# A minibinder along the edge of an FG-GAP repeat protein

The surface covered by this minibinder was an exposed strand, the loops at either end of it, and a neighbouring turn. It belonged to an FG-GAP repeat domain-containing protein from Rhodobacterales. Nothing here was measured: every structure and every outcome was a computed prediction.

Target sequence: MILRSTITAMAVLLGGLPVFGQDQSPQAQRFCQSGQVDCFSGTTARYSGPTDRYPHGVLGDNLEWSRLTVTASDPASSYEIQLRSEVFEDVAPRLADLDGDDVPEVVVVQSHPRKGAQLAIYGPAGKRTATPYIGTRYRWLAPVGIADFNGDGAIDLAYVDRPHLFKGLQIWSYRDGNLHEVATVPDLTNHSIGEETIEGGLRYCDGRPEIVLADGGRAWVVVVYHQSGAFVRQTLGPYSPDAVKAALSRC

Starting binder, 64 residues: MIRRIELTIRYNGKEKYIEFRYDDDKVLYLMVEKDDNIIRYKSNNFEKVLKVILEVLELFLKER

This is the structural model for those sequences.
């Protein structure tokens, strides 16, 4: 009877420890063809090497990542990218097959100490291509998703450029190892300074990828999609975080 | 089996260093150093290592 109470006290004291010493990001987000949820099962990716050399605080703390590790299981291989002065400034790596070879590339937000962020694409040979840097320290971009948004057969990448400032949804197309600017849709956002996650994302409606986020003032939930040769926006209703989440799971 | 191959490639005033190693467990290691990046790749599949080396060379030759 006496031994039981000692064990109970020890369990209570240990319950608050799991958040200390995080050395790795969450597992990569996966952007599957046509909204499938189970792709690249043999490939994993994580950031590591936490560093305070770029103390921006945009994602809630003063740490960003210096290292990317990508591991494949069949056949077994791995690669590591170590940045010396730049950082990976995102919640997690993003996996997508950009060139159609069934082997995913890694899409990252990479921030330069003087030039701010770019969206960059990595493979085992290093950085393959990237958007221009925004051009100023601490200017950031918040990824939205990766899909063939305009139906032209090329995979596209979407992010909000400076979601706290410029608030422009940028859409780029990946073609022949390069990025080509497709569109800018103004007055949209998916993040406020200090939020640990990026809001919104993709939904698929009758096979068409659609971008769900907020207007620049976070008054309305907005969907963006390609129709009749152009990107269009549609207001879905009043903004709340739960309304954005509901819109992602329903057409 | 080759233990280590080092390649230095010079083109248009630019230089690229590539190190390729093979260990006793037949695991192949590639290290590439460029600008702000250090890339380390490993695989037990020689054809995959060669494809990565070729891509490194292609990226180097396409630099402005």
């Amino acid at each position: 009877m006496i031994l039981r109470s000692t064990i109970t006290a020890m369990a209570v004291l240990l319950g608050g420890l799991p958040v200390f010493g995080q050395d790795q990001s969450p597992q990569a987000q996966r952007f599957c063809q046509s909204g499938q949820v189970d792709c690249f099962s043999g490939t994993t990716a994580r950031y590591s090497g936490p560093t305070d050399r770029y103390p921006h605080g945009v994602l809630g703390d003063n740490l960003e990542w210096s290292r990317l590790t990508v591991t494949a299981s069949d056949p077994a291989s791995s690669y590591e990218i170590q940045l010396r002065s730049e950082v990976f400034e995102d919640v997690a790596p993003r996996l997508a097959d950009l060139d159609g070879d069934d082997v995913p590339e890694v899409v990252v937000v990479q921030s330069h100490p003087r030039k701010g962020a770019q969206l960059a694409i990595y493979g085992p040979a290093g950085k393959r291509t990237a958007t221009p840097y925004i051009g100023t320290r601490y200017r950031w971009l918040a990824p939205v998703g990766i899909a063939d948004f305009n139906g032209d057969g090329a995979i596209d990448l979407a992010y909000v450029d400076r979601p706290h400032l410029f608030k422009g949804l940028q859409i780029w197309s990946y073609r022949d190892g390069n990025l080509h600017e497709v569109a800018t849709v103004p007055d949209l956002t998916n993040h406020s300074i200090g939020e640990e996650t990026i809001e919104g994302g993709l939904r698929y409606c009758d096979g068409r990828p659609e971008i769900v986020l907020a207007d620049g003032g976070r008054a309305w939930v907005v969907v963006v999609y390609h129709q009749s040769g152009a990107f269009v926006r549609q207001t879905l209703g009043p903004y709340s975080p739960d309304a954005v989440k509901a819109a992602l799971s329903r057409c | 089996m080759i233990r280590r191959i080092e390649l230095t490639i010079r083109y248009n005033g630019k230089e690229k260093y590539i190190e390729f190693r093979y260990d006793d467990d037949k695991v192949l290691y590639l290290m590439v150093e460029k600008d702000d990046n250090i890339i380390r790749y490993k695989s037990n599949n020689f054809e995959k290592v060669l494809k990565v080396i070729l891509e490194v060379l292609e990226l180097f030759l396409k630099e402005r």

In the starting model, the binder's fourth strand paired backbone to backbone with target S78, E80 and Q82. The binder loop leading into that strand met target R84 to E86, while the binder's helix lay over the target's P124 to R128 turn. Each candidate was made from the current lead, initially this starting design, and compared with it.

## The strand and its flanks

The first candidate carried E33K, on the binder's third strand, where the glutamate formed a salt bridge with target R84. Of the two, the current lead and the variant, neither was predicted to be the better binder, so the lead stayed. The lysine put a positive charge near R84 at no evident cost, suggesting that the bridge contributed little.

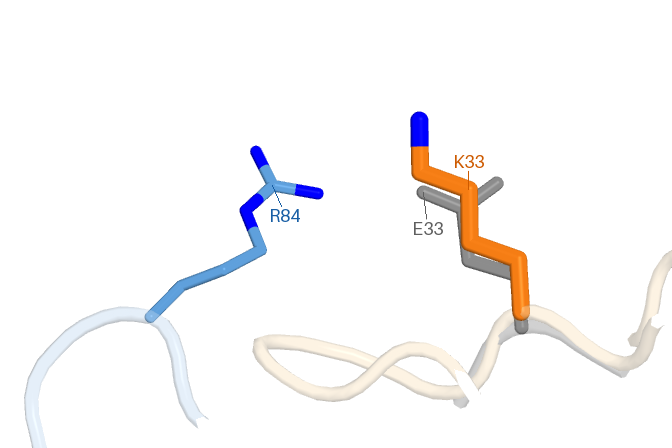
E33K beside target R84, with the old side chain in gray, the new one in orange and the target in blue. Only one of the repeated predictions is pictured each time, with dashes for its possible hydrogen bonds; only those that persist from model to model count as bonds in the text.

Next, E33Y replaced the same glutamate, while L59V shortened a helix leucine resting on target A125 and R128. The predicted outcome for engagement of the target was a loss. The tyrosine only grazed R84, and the valine made no lasting contact. Since position 33 had tolerated lysine, the shortened leucine was the likelier cause, though neither replacement was tested alone.

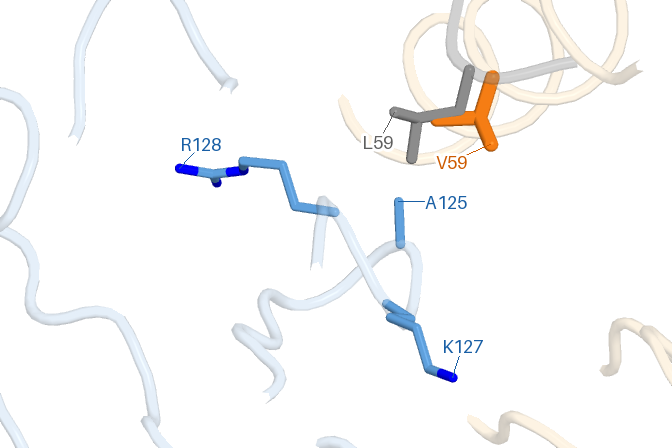
L59V with target A125, K127 and R128.

N37K and I39M came together on the binder's fourth strand. The asparagine had hydrogen-bonded to target Y122, and the isoleucine had sat against target I81 and G126. So here was the deal: this variant was predicted to bind worse. The methionine still found I81, along with target P124 and A125. The lysine lay against target L83, but gave up the Y122 bond and approached the positive target K127, a plausible source of repulsion.

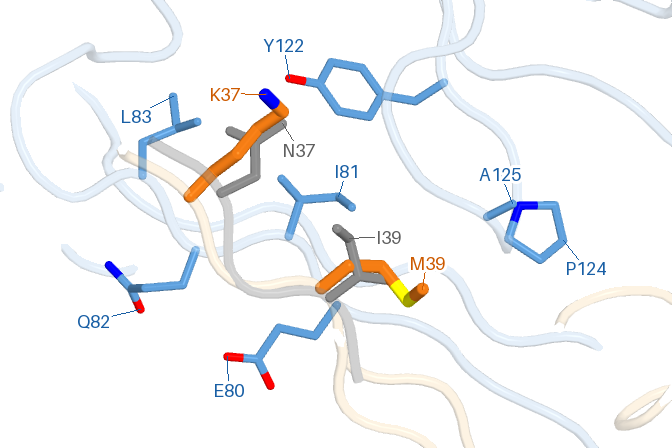
N37K and I39M among target I81, L83, Y122, P124 and A125.

E55I changed a helix glutamate that touched target A125 and formed a salt bridge with target R128. The variant's predicted grip loosened. Isoleucine kept the A125 contact but could not pair with the arginine, and binder L59 also lost touch with R128. This spot apparently wanted a negative charge more than a hydrophobic side chain.

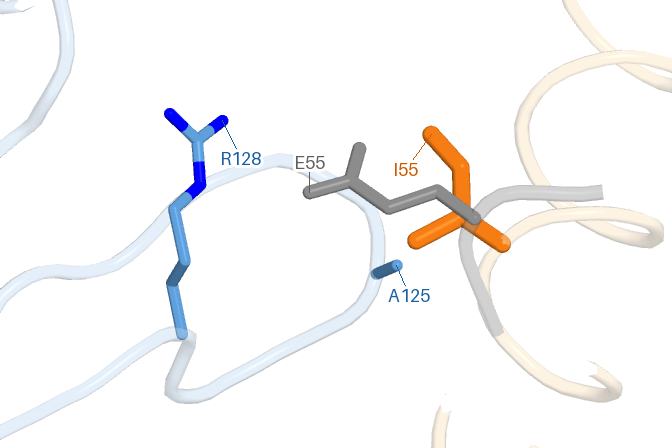
E55I with target A125 and R128.

I38Y enlarged a strand residue whose backbone paired with target Q82 and whose side chain leaned on target R84. Here the replacement kept predicted binding about steady, and it was not retained. The tyrosine preserved the pairing and touched both Q82 and R84, but the binder shifted and its E33 salt bridge broke. Extra bulk seemed to be accommodated without being rewarded.

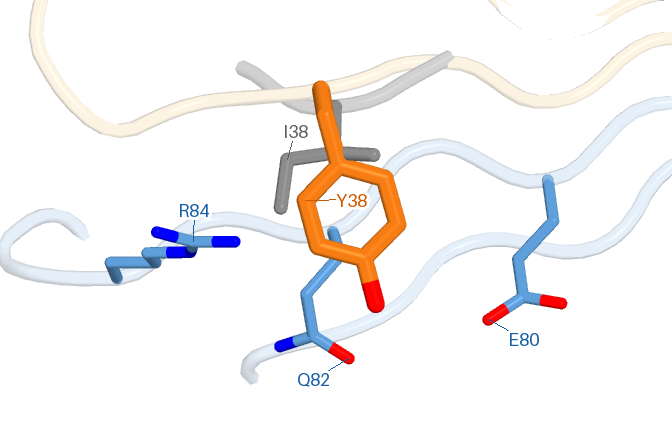
I38Y with target E80, Q82 and R84.

K42L altered a strand residue paired with the backbone of target S78, and V52M a helix residue nestled against target P124 and A125. Of the two designs, the current lead was the better predicted binder by far. The leucine maintained the pairing, while the methionine touched only P124. A longer side chain may have fitted poorly beneath the helix, but these modest contact changes did not explain so large a drop.

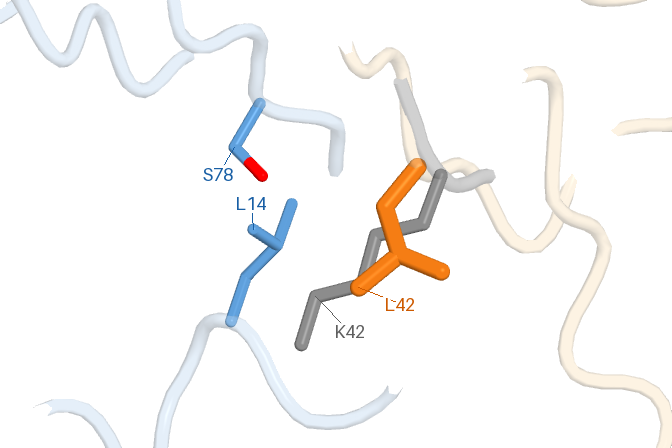
K42L with target L14 and S78, the old binder laid onto the new pose.

N37E revisited the binder asparagine that hydrogen-bonded to target Y122. The predicted outcome was an improvement, and this candidate became the current lead. The glutamate kept that bond, settled against target I81 and Y122, and added a hydrogen bond to the backbone of target K127. Binder K34 also gained one to the backbone of target A125. Longer than asparagine and, unlike lysine, able to accept hydrogen bonds, glutamate probably had both the reach and the chemistry for this site.

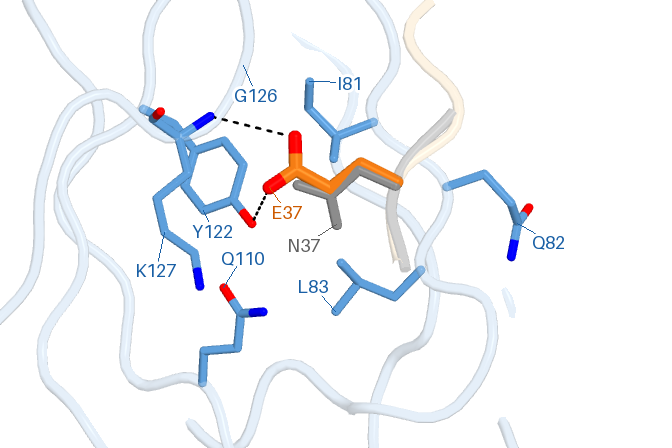
N37E among target I81, L83, Y122, G126 and K127.

## The loop at target R84 to E86

D35Q and D36Y replaced adjacent aspartates in the binder loop. D35 made a backbone hydrogen bond to target R84, while D36 nestled against and hydrogen-bonded to target R84, S85 and E86. The upshot was a variant predicted to bind worse. Both positions kept their backbone bonds to R84, but the tyrosine lost the rest of the network, and binder E37 no longer rested on target Y122. A bulky ring was probably a poor substitute for a carboxylate here.

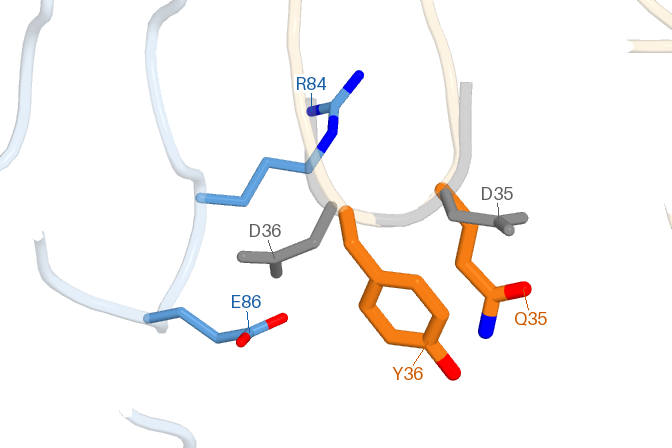
D35Q and D36Y with target R84 and E86, the old binder laid onto the new pose.

D36M changed that networked aspartate again, alongside I38H at the isoleucine leaning on target R84. The predicted grip loosened greatly. Both new residues retained only their backbone pairing, and binder K34 and E37 lost their bonds to the backbone of target A125 and K127. Stripping side-chain contacts from both positions may have unsettled this whole end of the interface.

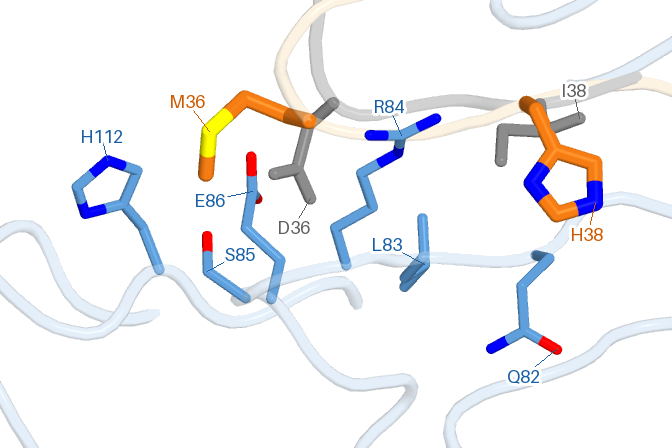
D36M and I38H with target Q82, R84, S85 and E86.

## Where strand and helix meet the target

Y41W enlarged a strand tyrosine lying on target S77, Y79 and P124, while E55Q neutralized the binder's partner for target R128. Here the pair lowered predicted binding. Tryptophan kept the tyrosine's contacts and added a hydrogen bond to the P124 backbone, but the glutamine merely brushed target P124 and A125. As with E55I, the missing salt bridge was a likely cause, and new contacts elsewhere did not compensate.

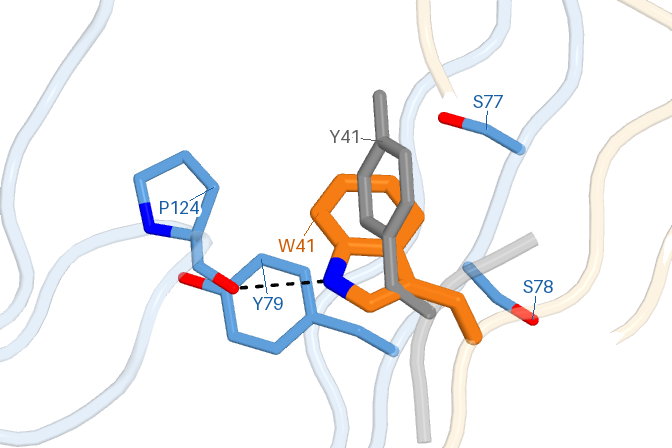
Y41W with target S77, S78, Y79 and P124.

V56A trimmed a helix valine that rested on target A125. Of the two designs, the predictions preferred the current lead. Alanine hardly reached A125, and binder K34 and E37 lost their bonds to the backbone of the target's turn, although E37 gained a salt bridge with target K127. The valine probably filled space needed to seat the helix.

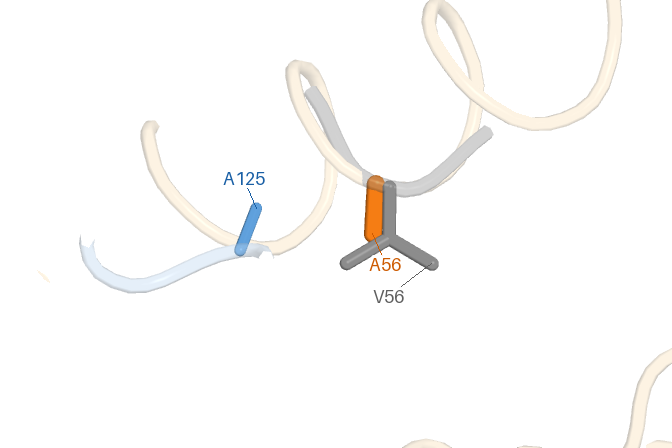
V56A with target A125, the old binder laid onto the new pose.

R40F replaced a strand arginine that held target E80 through both backbone pairing and a salt bridge. With it came V52T, at the valine against target P124 and A125. The predicted outcome was a loss. Threonine preserved the valine's contacts, whereas phenylalanine kept the pairing but traded the bridge for contact with target Q82. The lost charge pair looked the likelier explanation.

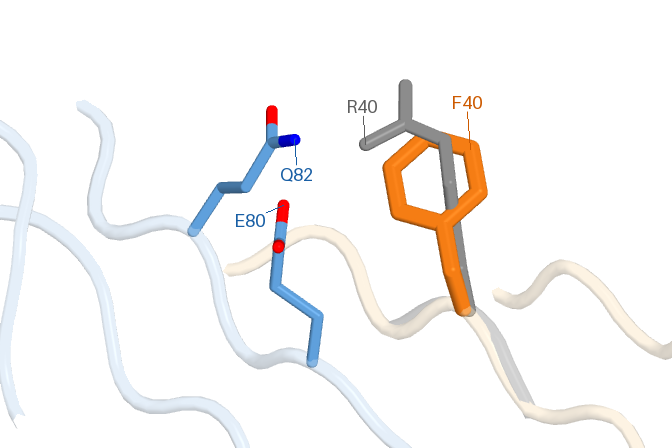
R40F with target E80 and Q82.

## The ends of the paired strand

D36E lengthened the binder aspartate bonded to target R84, S85 and E86. S43T added a methyl group at the strand's other end, where the serine in the current lead touched target S77. So here was the deal: the variant was predicted to bind better, and it became the current lead with both replacements. Glutamate kept the whole network despite remaining near the negative E86. Threonine kept S77 and hydrogen-bonded to the backbone of target A76, as the serine had in the starting model. Threonine's preference for strands may have helped, but the credit could not be divided.

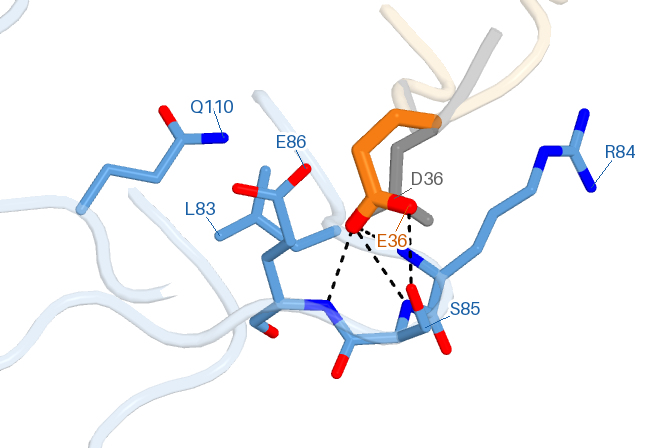
D36E with target R84, S85, E86 and Q110.

## The helix face and nearby strand

E55R reversed the binder's charge opposite target R128, and L59A cut back the leucine on target A125. The variant's predicted grip weakened. Arginine now faced arginine, and the alanine had no stable contact. Both repulsion and lost packing were plausible causes, consistent with the earlier candidates at these positions.

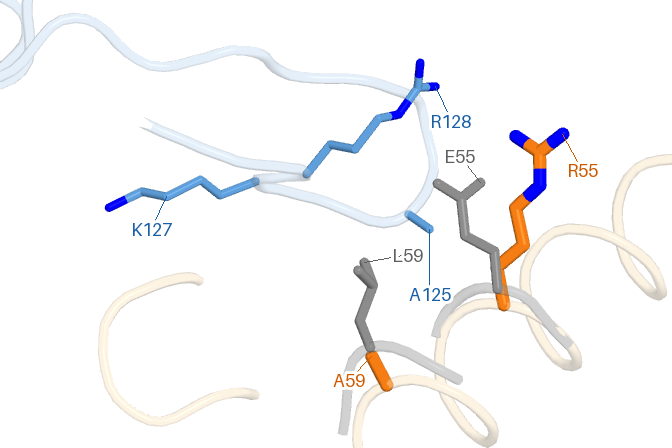
E55R and L59A with target A125, K127 and R128.

Y41L shrank the binder tyrosine spanning target S77, Y79 and P124, and V52T again changed the valine on target P124 and A125. Here predicted binding held about steady, leaving the lead in place. Leucine touched only Y79, threonine kept the valine's contacts, and binder K48 left target P75. The ring seemed dispensable, and the tolerance of threonine pointed further toward R40F as the cause of the earlier loss.

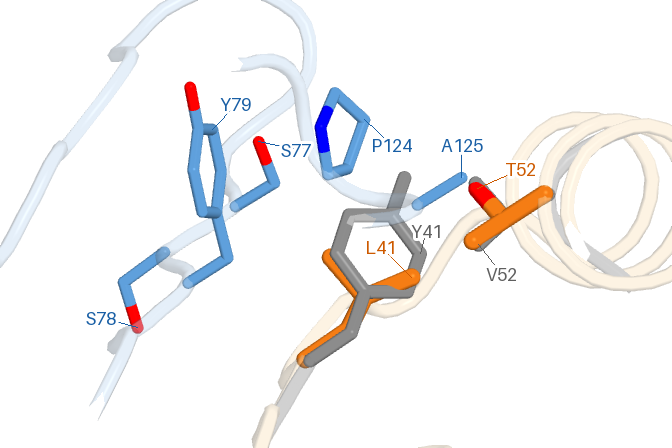
Y41L and V52T with target S77, Y79, P124 and A125.

L54I changed a helix residue with no persistent target contact. Neither design was the clearly better predicted binder, so the lead stayed. Isoleucine also remained off the interface, which probably explained the indifference.

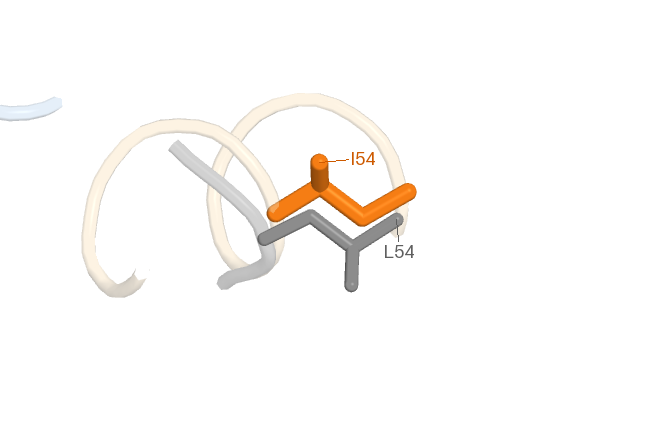
L54I, with no target residue close enough to be drawn.

I39E put a charge on the strand where isoleucine sat against target I81, A125 and G126. V52P put proline into the helix where valine met target P124 and A125. The predicted outcome was a large loss. The binder could not be placed reliably, so new contacts were unknown. Burying a carboxylate or distorting the helix could each have been responsible.

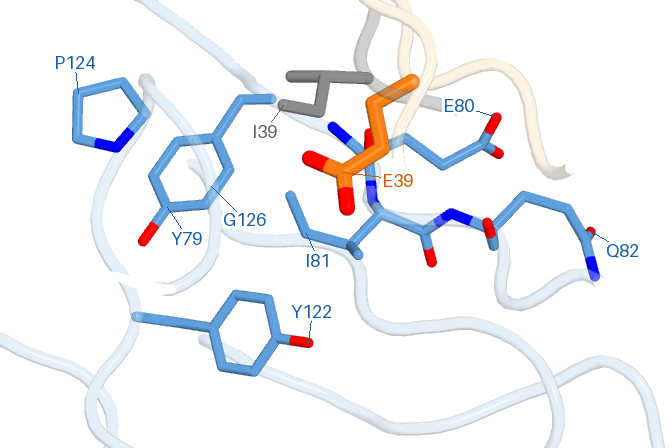
I39E near target Y79, I81, Y122 and G126, the variant laid onto the earlier design's pose.

## The corner by target P75

K42R changed the binder lysine paired with the backbone of target S78, and N44P a loop asparagine that skimmed target A76. The upshot was a variant predicted to bind about the same, and it was not kept. Arginine preserved the pairing and proline met target P75, but binder Y41 and T43 lost target S77, and T43 lost its A76 bond. The gain may have offset the losses, or these peripheral contacts mattered little.

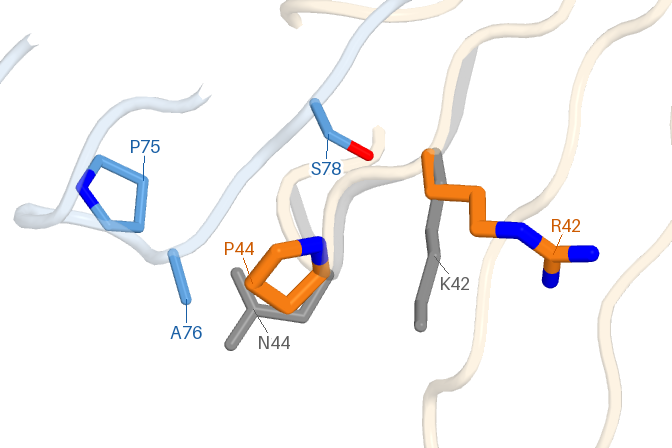
K42R and N44P with target P75, A76 and S78.

## What this surface asked of a binder

The best design carried D36E, N37E and S43T. It was predicted to bind far better than the start, with a confidently modelled interface.

Final binder: MIRRIELTIRYNGKEKYIEFRYDDDKVLYLMVEKDEEIIRYKTNNFEKVLKVILEVLELFLKER

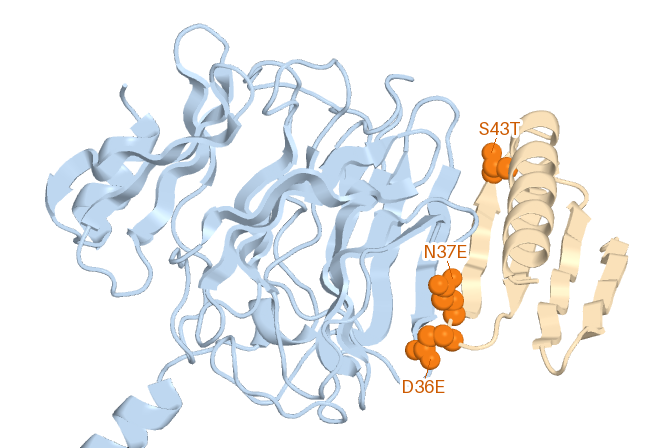
The final complex, with the target in pale blue, the binder in pale orange and the side chains that differ from the start as orange spheres.

The predictions favored a binder strand paired with target S78, E80 and Q82, supported by well-placed acidic side chains. The clearest single-replacement evidence was for glutamate at binder position 37, reaching target Y122 and the K127 backbone, and at 55, opposite target R128. Candidates with paired replacements also supported a carboxylate at 36 for target R84 to E86, arginine at 40 for target E80, and threonine at 43 beside target A76 and S77.

Around target I81, P124 and A125, the models favored a snug, mostly hydrophobic fit: isoleucine at binder position 39, a valine-sized residue at 52, valine at 56 and leucine at 59. Binder positions 33, 38, 41, 42, 44 and 54 each tolerated at least one replacement.

The predictions argued against removing the charge at binder position 55 or shrinking 56 and, less directly, 59. From paired replacements, they also cautioned against large uncharged residues at 36, positive charge at 37, a buried acid at 39, and methionine or proline at 52.